The target was a DsrE family protein from Verrucomicrobiota.

Target sequence: MKNAIIILSDPRAGSDEATSRLLNALAFADECQRNADELEIVFAGTGTRWPQELAKPTHPAHTRYSALREHVRGASRSCAVRNDAVPGLEAVGVPLIADNLVPGSQGVASLRRYVADGWHVTTF

Starting antibody Fv, with its heavy (HC) and light (LC) chains each numbered sequentially: VH: EVQLQQSGPGLVKPSQTLSLTCAISGDSIDSTRASWNWIRQSPSRGLEWLGRTYYIDEWINDYAVSVKSRITINPDTSKNQFSLQLNSVTPEDTAVYYCARSDPDGRTSPGRFALGVWGQGTMVTVSS VL: QAVVTQPASVSGSPGQSITISCTGTSSRVWRFDYVSWYQQHPGKAPKLIIYEAKKRPSGISYRFSGSKSGNTASLTISGLQAEDEANYYCSSGGYDLSFGGGTKVTVL

Modelled complex:
């Protein structure tokens, strides 16, 4: 099974919902890994702010994220620029993805390519 | 110009702790655009990345799975240097150890995966 | 863990072009956008010559060029010179840096 997990929720929303969405995304990713699925994790929209926070040892999801770090493909480039996330993503070594050349943007992560390649796409 | 200068003993007995230090000039260790890495090289294993430290609001360490249980990398902002400690060494840890700064000279792309500046290397032998 | 494979040796005559391959065994093709190449002369530290598959740091000769296709990255040295005789290592992108076994370049 091939699963692409797209994390859109905002760590700065200051709500239980954002934290719940992230924790459920990581729980699903862990389930995929335990079942030997092909797995990729992509941060998009305001979700591009997550990798910088998840890298911090003091973050409550840090340990779960670290166990899944090899499955993180990257973050949507134009989303990261718009949300001031580029410096943090560079610092933690998360690549910028720009394979969908949306007019007026610096490129975003293509979700359609996953579907075309037979991946299940789940958003959080 | 960024330069890295290594120091530390070249001989360590089995079961003891290997300790090395890398001094930084021309940059600050808490620069948010760089990570500070340790790599080793031996004839049997070639080049092997061990881990890195970097600062984003707090210090973050990433360690290679192969050494994660035995390695510590510590920044020292007051001395602008960072250290490697590798516990419980065996003769298989014999190698030339390098420190390295990640920053490529790129303007628009992250260079986190490239090691642009290297220390001179320290040969460490683990032997009785 | 991305594993990359390089040929053990490549040789060429002065003035020729040679190519060194770096091939991954992983399905994670995006890691090859972030391949770096290092040159190492005996007794010296590695020196970065290519990053992000194709980019040259300041001070690196245009004779060194990089390319990628799928899970293979390539380093080409054109106009081969005696000082190009060294070991060359690729590294793949990802959380853990993974180095190839190295390629010894001999100038005949």
């Amino acid at each position: 099974m091939k699963n692409a997990i797209i994390i859109l929720s905002d760590p700065r929303a200051g709500s239980d919902e954002a934290t719940s969405r992230l924790l459920n995304a990581l729980a699903f990713a862990d389930e995929c890994q335990r079942n030997a699925d092909e797995l990729e994790i992509v941060f998009a929209g305001t979700g591009t702010r997550w990798p910088q926070e998840l890298a911090k040892p003091t973050h409550p999801a840090h340990t779960r994220y670290s166990a899944l770090r090899e499955h993180v493909r990257g973050a949507s480039r134009s989303c990261a620029v718009r949300n001031d996330a580029v410096p943090g993503l560079e610092a933690v070594g998360v690549p910028l993805i720009a394979d969908n050349l949306v007019p007026g943007s610096q490129g975003v992560a293509s979700l359609r390519r996953y579907v075309a390649d037979g991946w299940h796409v789940t958003t959080f | 110009e960024v330069q890295l200068q290594q120091s530390g003993p070249g001989l360590v007995k089995p079961s003891q702790t290997l300790s090395l230090t890398c001094a930084i000039s021309g940059d600050s260790i808490d620069s948010t655009r760089a990570s500070w890495n340790w790599i080793r090289q031996s004839p049997s294993r070639g080049l092997e990345w061990l881990g890195r430290t970097y600062y984003i609001d707090e210090w973050i360490n990433d360690y290679a799975v192969s050494v994660k249980s035995r390695i510590t990398i510590n920044p020292d902002t007051s001395k602008n240097q960072f250290s490697l400690q590798l516990n419980s060494v065996t003769p298989e840890d014999t190698a030339v150890y390098y420190c390295a700064r990640s920053d490529p000279d790129g303007r628009t792309s992250p260079g986190r995966f490239a090691l642009g500046v290297w220390g001179q290397g320290t040969m460490v032998t683990v032997s009785s | 863990q991305a594993v990359v494979t390089q040929p053990a040796s490549v040789s060429g005559s002065p003035g020729q072009s040679i190519t060194i391959s770096c091939t991954g065994t992983s399905s994670r093709v995006w890691r090859f956008d972030y391949v770096s190449w290092y040159q190492q002369h005996p007794g010296k530290a590695p020196k970065l010559i290519i990053y992000e598959a194709k980019k040259r740091p300041s001070g690196i000769s245009y004779r060194f060029s990089g390319s990628k296709s799928g899970n293979t990255a390539s380093l080409t040295i054109s106009g081969l010179q005696a000082e190009d005789e060294a070991n060359y290592y690729c590294s793949s992108g990802g959380y853990d840096l993974s180095f190839g076994g190295g390629t010894k370049v001999t100038v005949l």

All structures and binding effects described here were computed, and none was measured by experiment.

The first variant combined HC I60V, LC R28S and LC Y34W. In the starting design, which served as the reference, HC I60 lay against target A55 and K56, LC R28 hydrogen-bonded to target H71 and the E70 backbone, and LC Y34 rested on target P95. The variant was predicted to associate far less readily than the reference. It had no reliable bound structure, and the loss could not be assigned to any one of the three altered sites.

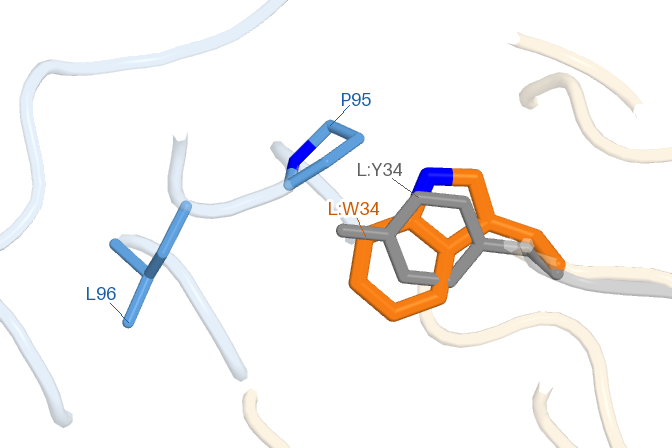
LC Y34W is overlaid on the reference pose near target P95 and L96, with the old side chain gray, the new one orange and target residues blue. Only one of the repeated predictions is pictured each time, with dashes for its possible hydrogen bonds; the text goes by what most predictions agree on, which may be fewer bonds.

HC Y54A removed a CDR-H2 ring that lay against target V92. Predicted binding was severely impaired, and the antibody could not be placed with confidence. Alanine was probably too short to cover this nonpolar patch at the end of a target helix.

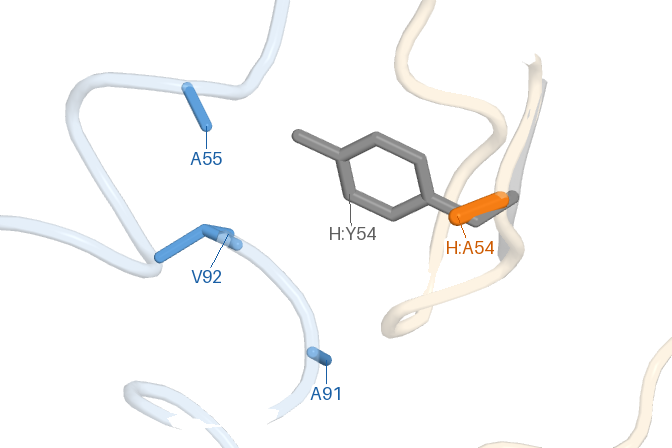
HC Y54A is superimposed on the reference pose beside target A55, A91 and V92.

HC F113N replaced a CDR-H3 phenylalanine that sat against target G93. The modelled complex was much looser than that of the reference, with no well-defined arrangement. Glycine leaves its backbone accessible to a flat ring, and a small polar amide was probably a poor replacement for that surface.

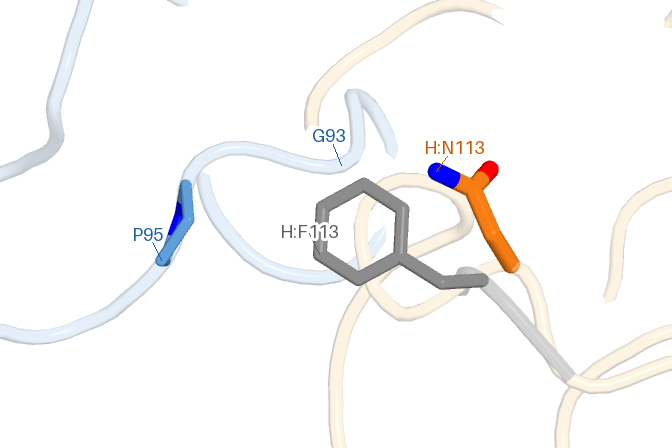
HC F113N is overlaid on the reference pose near target G93 and P95.

The next variant carried HC P110E, HC F113D and LC Y95R. HC P110 had no stable contact, HC F113 covered target G93, and LC Y95, in CDR-L3, lay along target R69. Compared with the reference, the variant showed a large loss of predicted affinity, and no dependable pose emerged. Losing the HC F113 ring may have sufficed, although a new positive charge near target R69 could also have contributed.

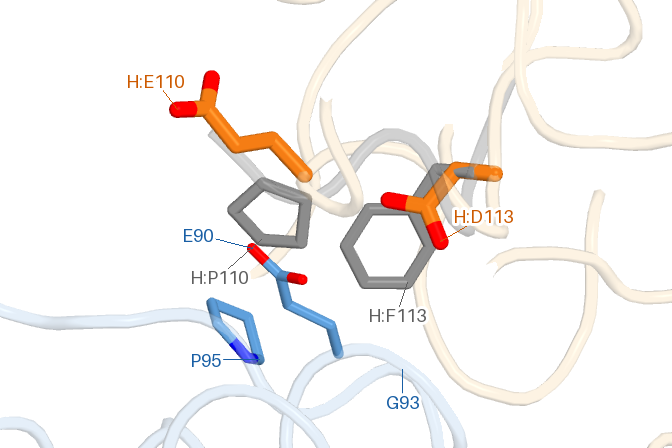
HC P110E and HC F113D are laid onto the reference pose with target E90, G93 and P95.

HC P110Y and HC R112W were then combined with LC Y95R. HC R112 had touched target A91 and hydrogen-bonded to its backbone, LC Y95 had contacted target R69, and HC P110 had no regular partner. This variant was expected to associate much less readily than the reference. Its contacts could not be established, but the loss of arginine's flexible hydrogen-bond donor and repulsion from target R69 were both plausible causes.

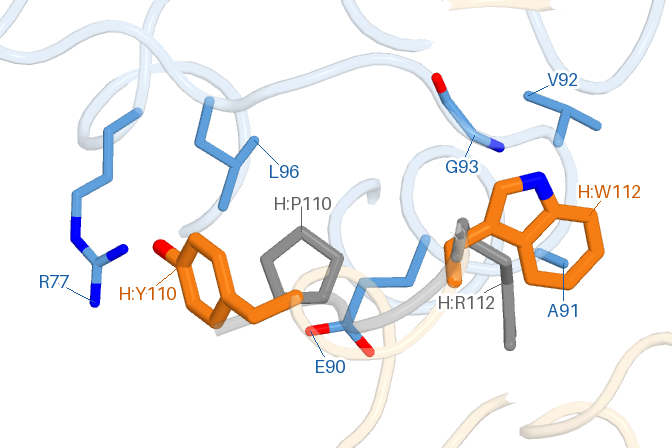
HC P110Y and HC R112W are superimposed on the reference pose near target R77, E90, A91 and G93.

Another variant joined HC Y54F, HC S109R and LC Y95M. The original residues had, respectively, contacted target V92, grazed target E90 and leaned on target R69. The complex was predicted to be looser than with the reference. Yet HC F54 touched target A91 and V92, and LC M95 reached target R69, V72 and V94, with a hydrogen bond from its backbone to that arginine. HC R109 only brushed target V86 and E90, while HC R52 gained a hydrogen bond to the target V92 backbone. These added contacts did not explain the decline.

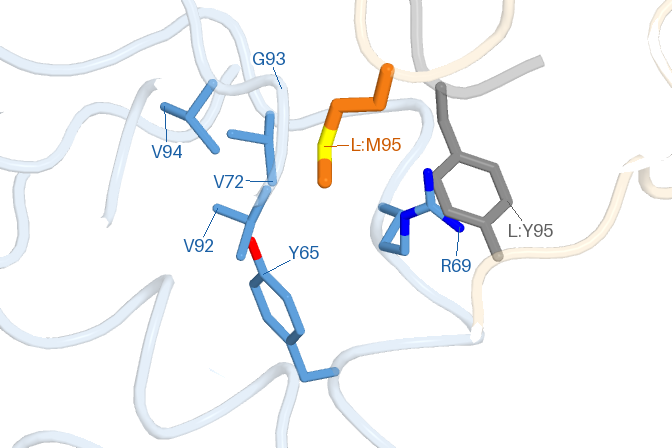
LC Y95M is shown among target Y65, R69, V72 and V94.

HC Y54S put a small polar side chain in place of the ring on target V92. Relative to the reference, computed affinity fell sharply, and no trustworthy pose was found. Serine, like alanine, lacks a ring, which suggested that a hydroxyl alone could not replace tyrosine's reach and nonpolar surface.

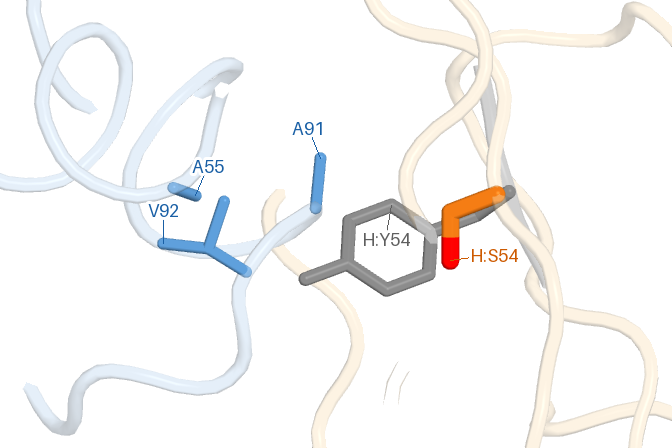
HC Y54S is overlaid on the reference pose beside target A55, A91 and V92.

HC P104V, HC F113W and LC D96R were introduced together. Of the old residues, only HC F113 had a persistent contact, with target G93. The variant was predicted to associate more readily and became the reference, carrying all three substitutions forward. HC W113 lay against target P95, whereas HC V104 made no stable contact. LC R96 pressed against target E70, forming a salt bridge and a hydrogen bond from its own backbone. A broad ring suits proline, and exchanging an acid for a base suits a neighboring glutamate, so either may have helped, but their effects were not separated.

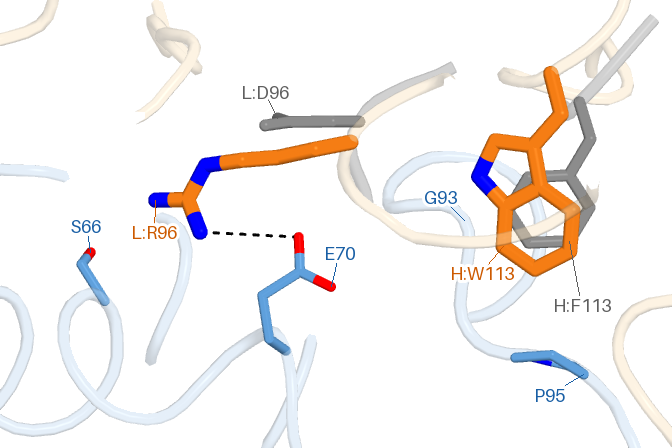
HC F113W and LC D96R are shown with target S66, E70, G93 and P95.

LC R31Y replaced a CDR-L1 arginine that formed a salt bridge with target E70 in the new reference. In terms of predicted binding, the variant was greatly impaired, and its position on the target was uncertain. Neutral tyrosine could not preserve the charge pairing, which probably mattered in this design.

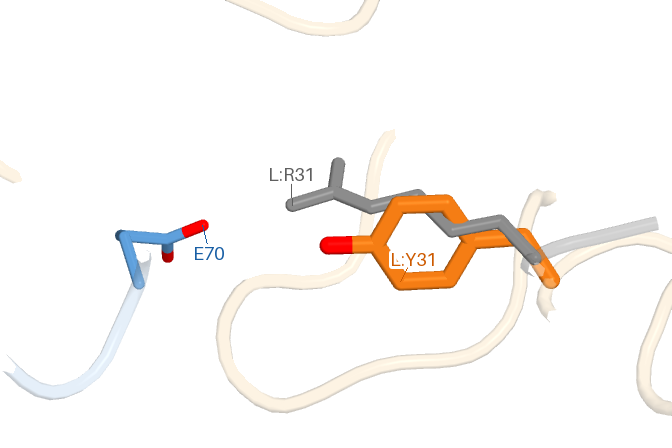
LC R31Y is laid onto the reference pose next to target E70.

HC I56L changed the branching of a CDR-H2 side chain that touched target A91. The modelled complex was tighter, and this variant became the reference. HC L56 kept that contact and also reached target Q52, as isoleucine had in the starting design. Leucine branches farther from the backbone and may have fitted better between these two helical residues.

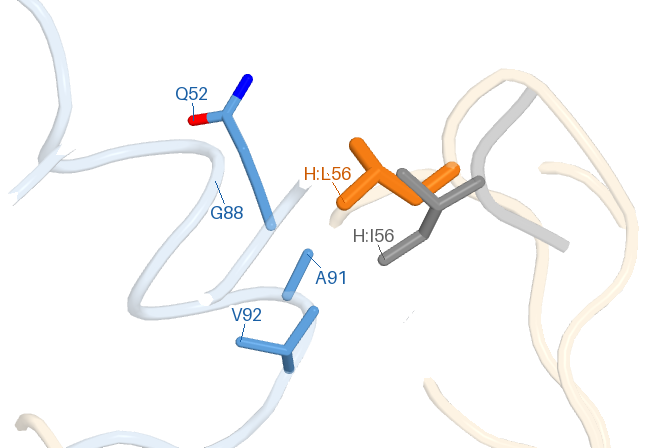
HC I56L is shown among target Q52, G88, A91 and V92.

HC S102M and LC V29I enlarged residues in CDR-H3 and CDR-L1 that had no lasting target contact. Compared with the reference, the variant gained predicted affinity, and both substitutions were carried forward. Neither new side chain engaged the target steadily, but HC V104 now touched target A91 and HC R112 formed a salt bridge with target E90. Against this, HC D105 approached the like charge of target E90, and LC R96 lost its salt bridge to target E70. The benefit was presumably indirect, perhaps arising from altered loop packing.

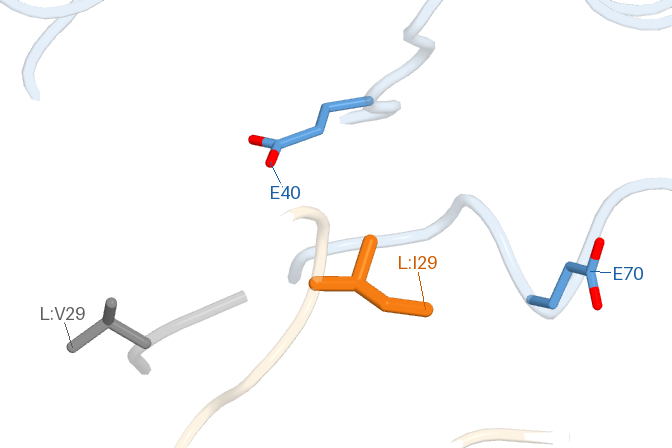
LC V29I is shown with target E40 and E70, with the earlier binder laid onto the new pose.

HC R112N and LC Y95N replaced the arginine paired with target E90 and the ring beside target R69. The variant was predicted to associate far less readily than the reference. HC N112 still touched target E90, through a hydrogen bond. LC N95 retained contact with target R69 and hydrogen-bonded to the target backbone at R69 and G93, while HC D62 gained a salt bridge to target R69. These polar bonds apparently could not repay the loss of the original charge pair, the ring, or both.

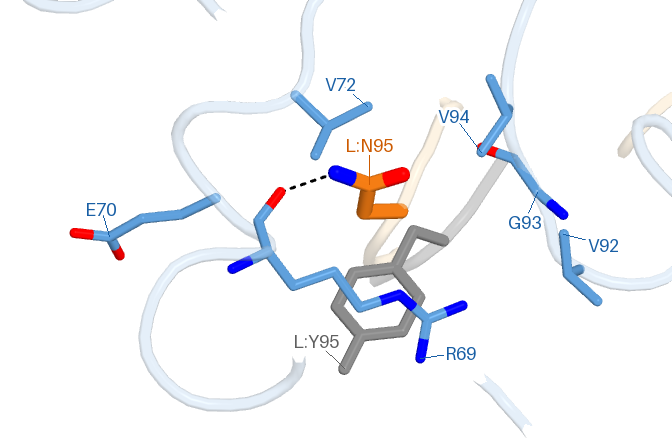
LC Y95N is shown near target R69, E70, V72 and G93.

The next variant combined HC V104Y, LC R31W and LC Y95E. HC V104 had touched target A91 and LC Y95 target R69, while LC R31 no longer had a stable partner. Computed binding was strongly impaired. The antibody shifted, with HC Y104 against target E90 and A91, LC W31 on target P95, and LC E95 merely grazing target R69 and G93. LC R28 also lost its hydrogen bond to target H71. The new rings may have displaced the interface, and the glutamate formed no salt bridge despite the nearby arginine.

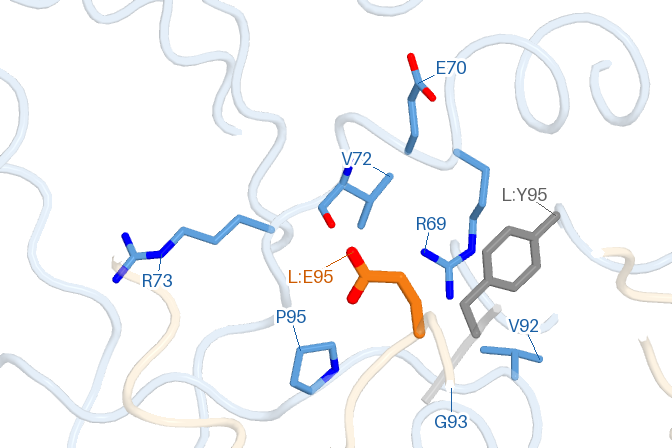
LC Y95E is shown with target R69, E70, R73, G93 and P95.

HC V104T exchanged a methyl group for a hydroxyl on the residue touching target A91. The complex was predicted to be about as tight as with the reference, which was retained. HC T104 only skimmed target E90 and A91, LC W30 gained contact with target P95, and LC R28 lost its bond to target H71. Threonine's similar size and branching probably made it an acceptable replacement.

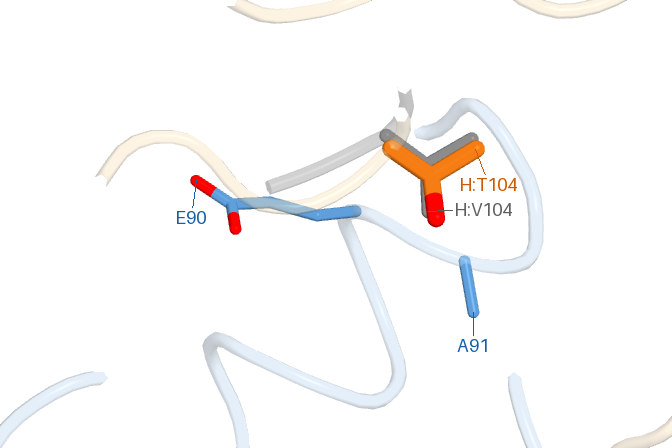
HC V104T is shown beside target E90 and A91.

LC Y95F removed the hydroxyl from the ring lying along target R69. The variant showed essentially no change in predicted affinity, and the reference was kept. LC F95 preserved the contact, while HC V104 gained packing against target E90 and HC R112 lost it. The hydroxyl therefore seemed dispensable, with the ring supplying the useful surface.

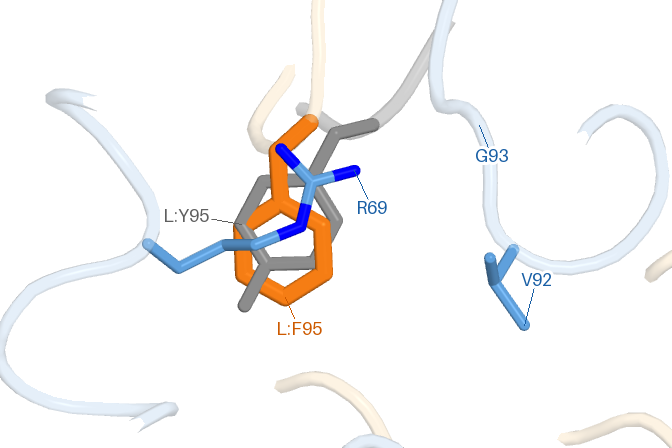
LC Y95F is shown near target R69, V92 and G93.

The best design carried HC I56L, HC S102M, HC P104V, HC F113W, LC V29I and LC D96R. It was predicted to bind far better than the starting antibody, with a confidently modelled interface.

Final sequence: VH: EVQLQQSGPGLVKPSQTLSLTCAISGDSIDSTRASWNWIRQSPSRGLEWLGRTYYLDEWINDYAVSVKSRITINPDTSKNQFSLQLNSVTPEDTAVYYCARMDVDGRTSPGRWALGVWGQGTMVTVSS VL: QAVVTQPASVSGSPGQSITISCTGTSSRIWRFDYVSWYQQHPGKAPKLIIYEAKKRPSGISYRFSGSKSGNTASLTISGLQAEDEANYYCSSGGYRLSFGGGTKVTVL

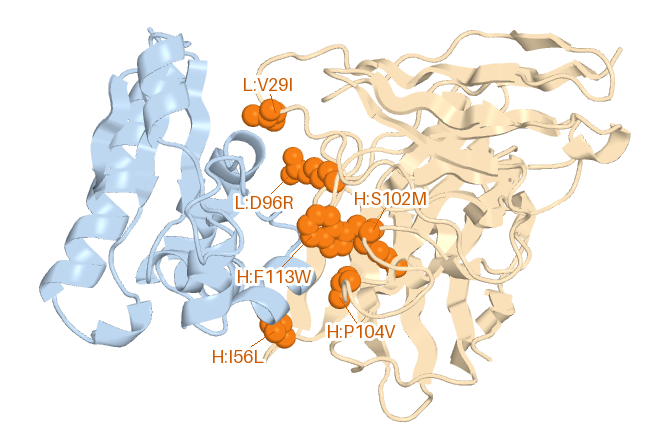
The whole final complex is shown with the target pale blue, the binder pale orange and the substituted side chains as orange spheres.

The predictions favored aromatic and other nonpolar side chains over the target stretch from A91 to P95. HC Y54 covered target A91 and V92, HC L56 spanned target Q52 and A91, and LC Y34 met target P95. HC W113 lay across target G93, V94 and P95 and hydrogen-bonded to the target E90 backbone. Either tyrosine or phenylalanine served at LC 95 against target R69, and either valine or threonine at HC 104.

Polar partners bordered this patch, with HC R112 paired to target E90 and LC R28 bonded to target H71. On a target loop, HC D57 formed a salt bridge with K56, which HC I60 also touched, and HC E58 hydrogen-bonded to target T58, although neither acidic residue was varied.

The clearest changes to avoid, according to the predictions, were small side chains in place of the rings at HC 54 and HC 113, and removal of LC R31 while it was paired with target E70. Replacing HC R112 or making LC 95 nonaromatic was also disfavored, though only tested in combinations. Additional hydrogen bonds or contacts did not by themselves signal better predicted binding.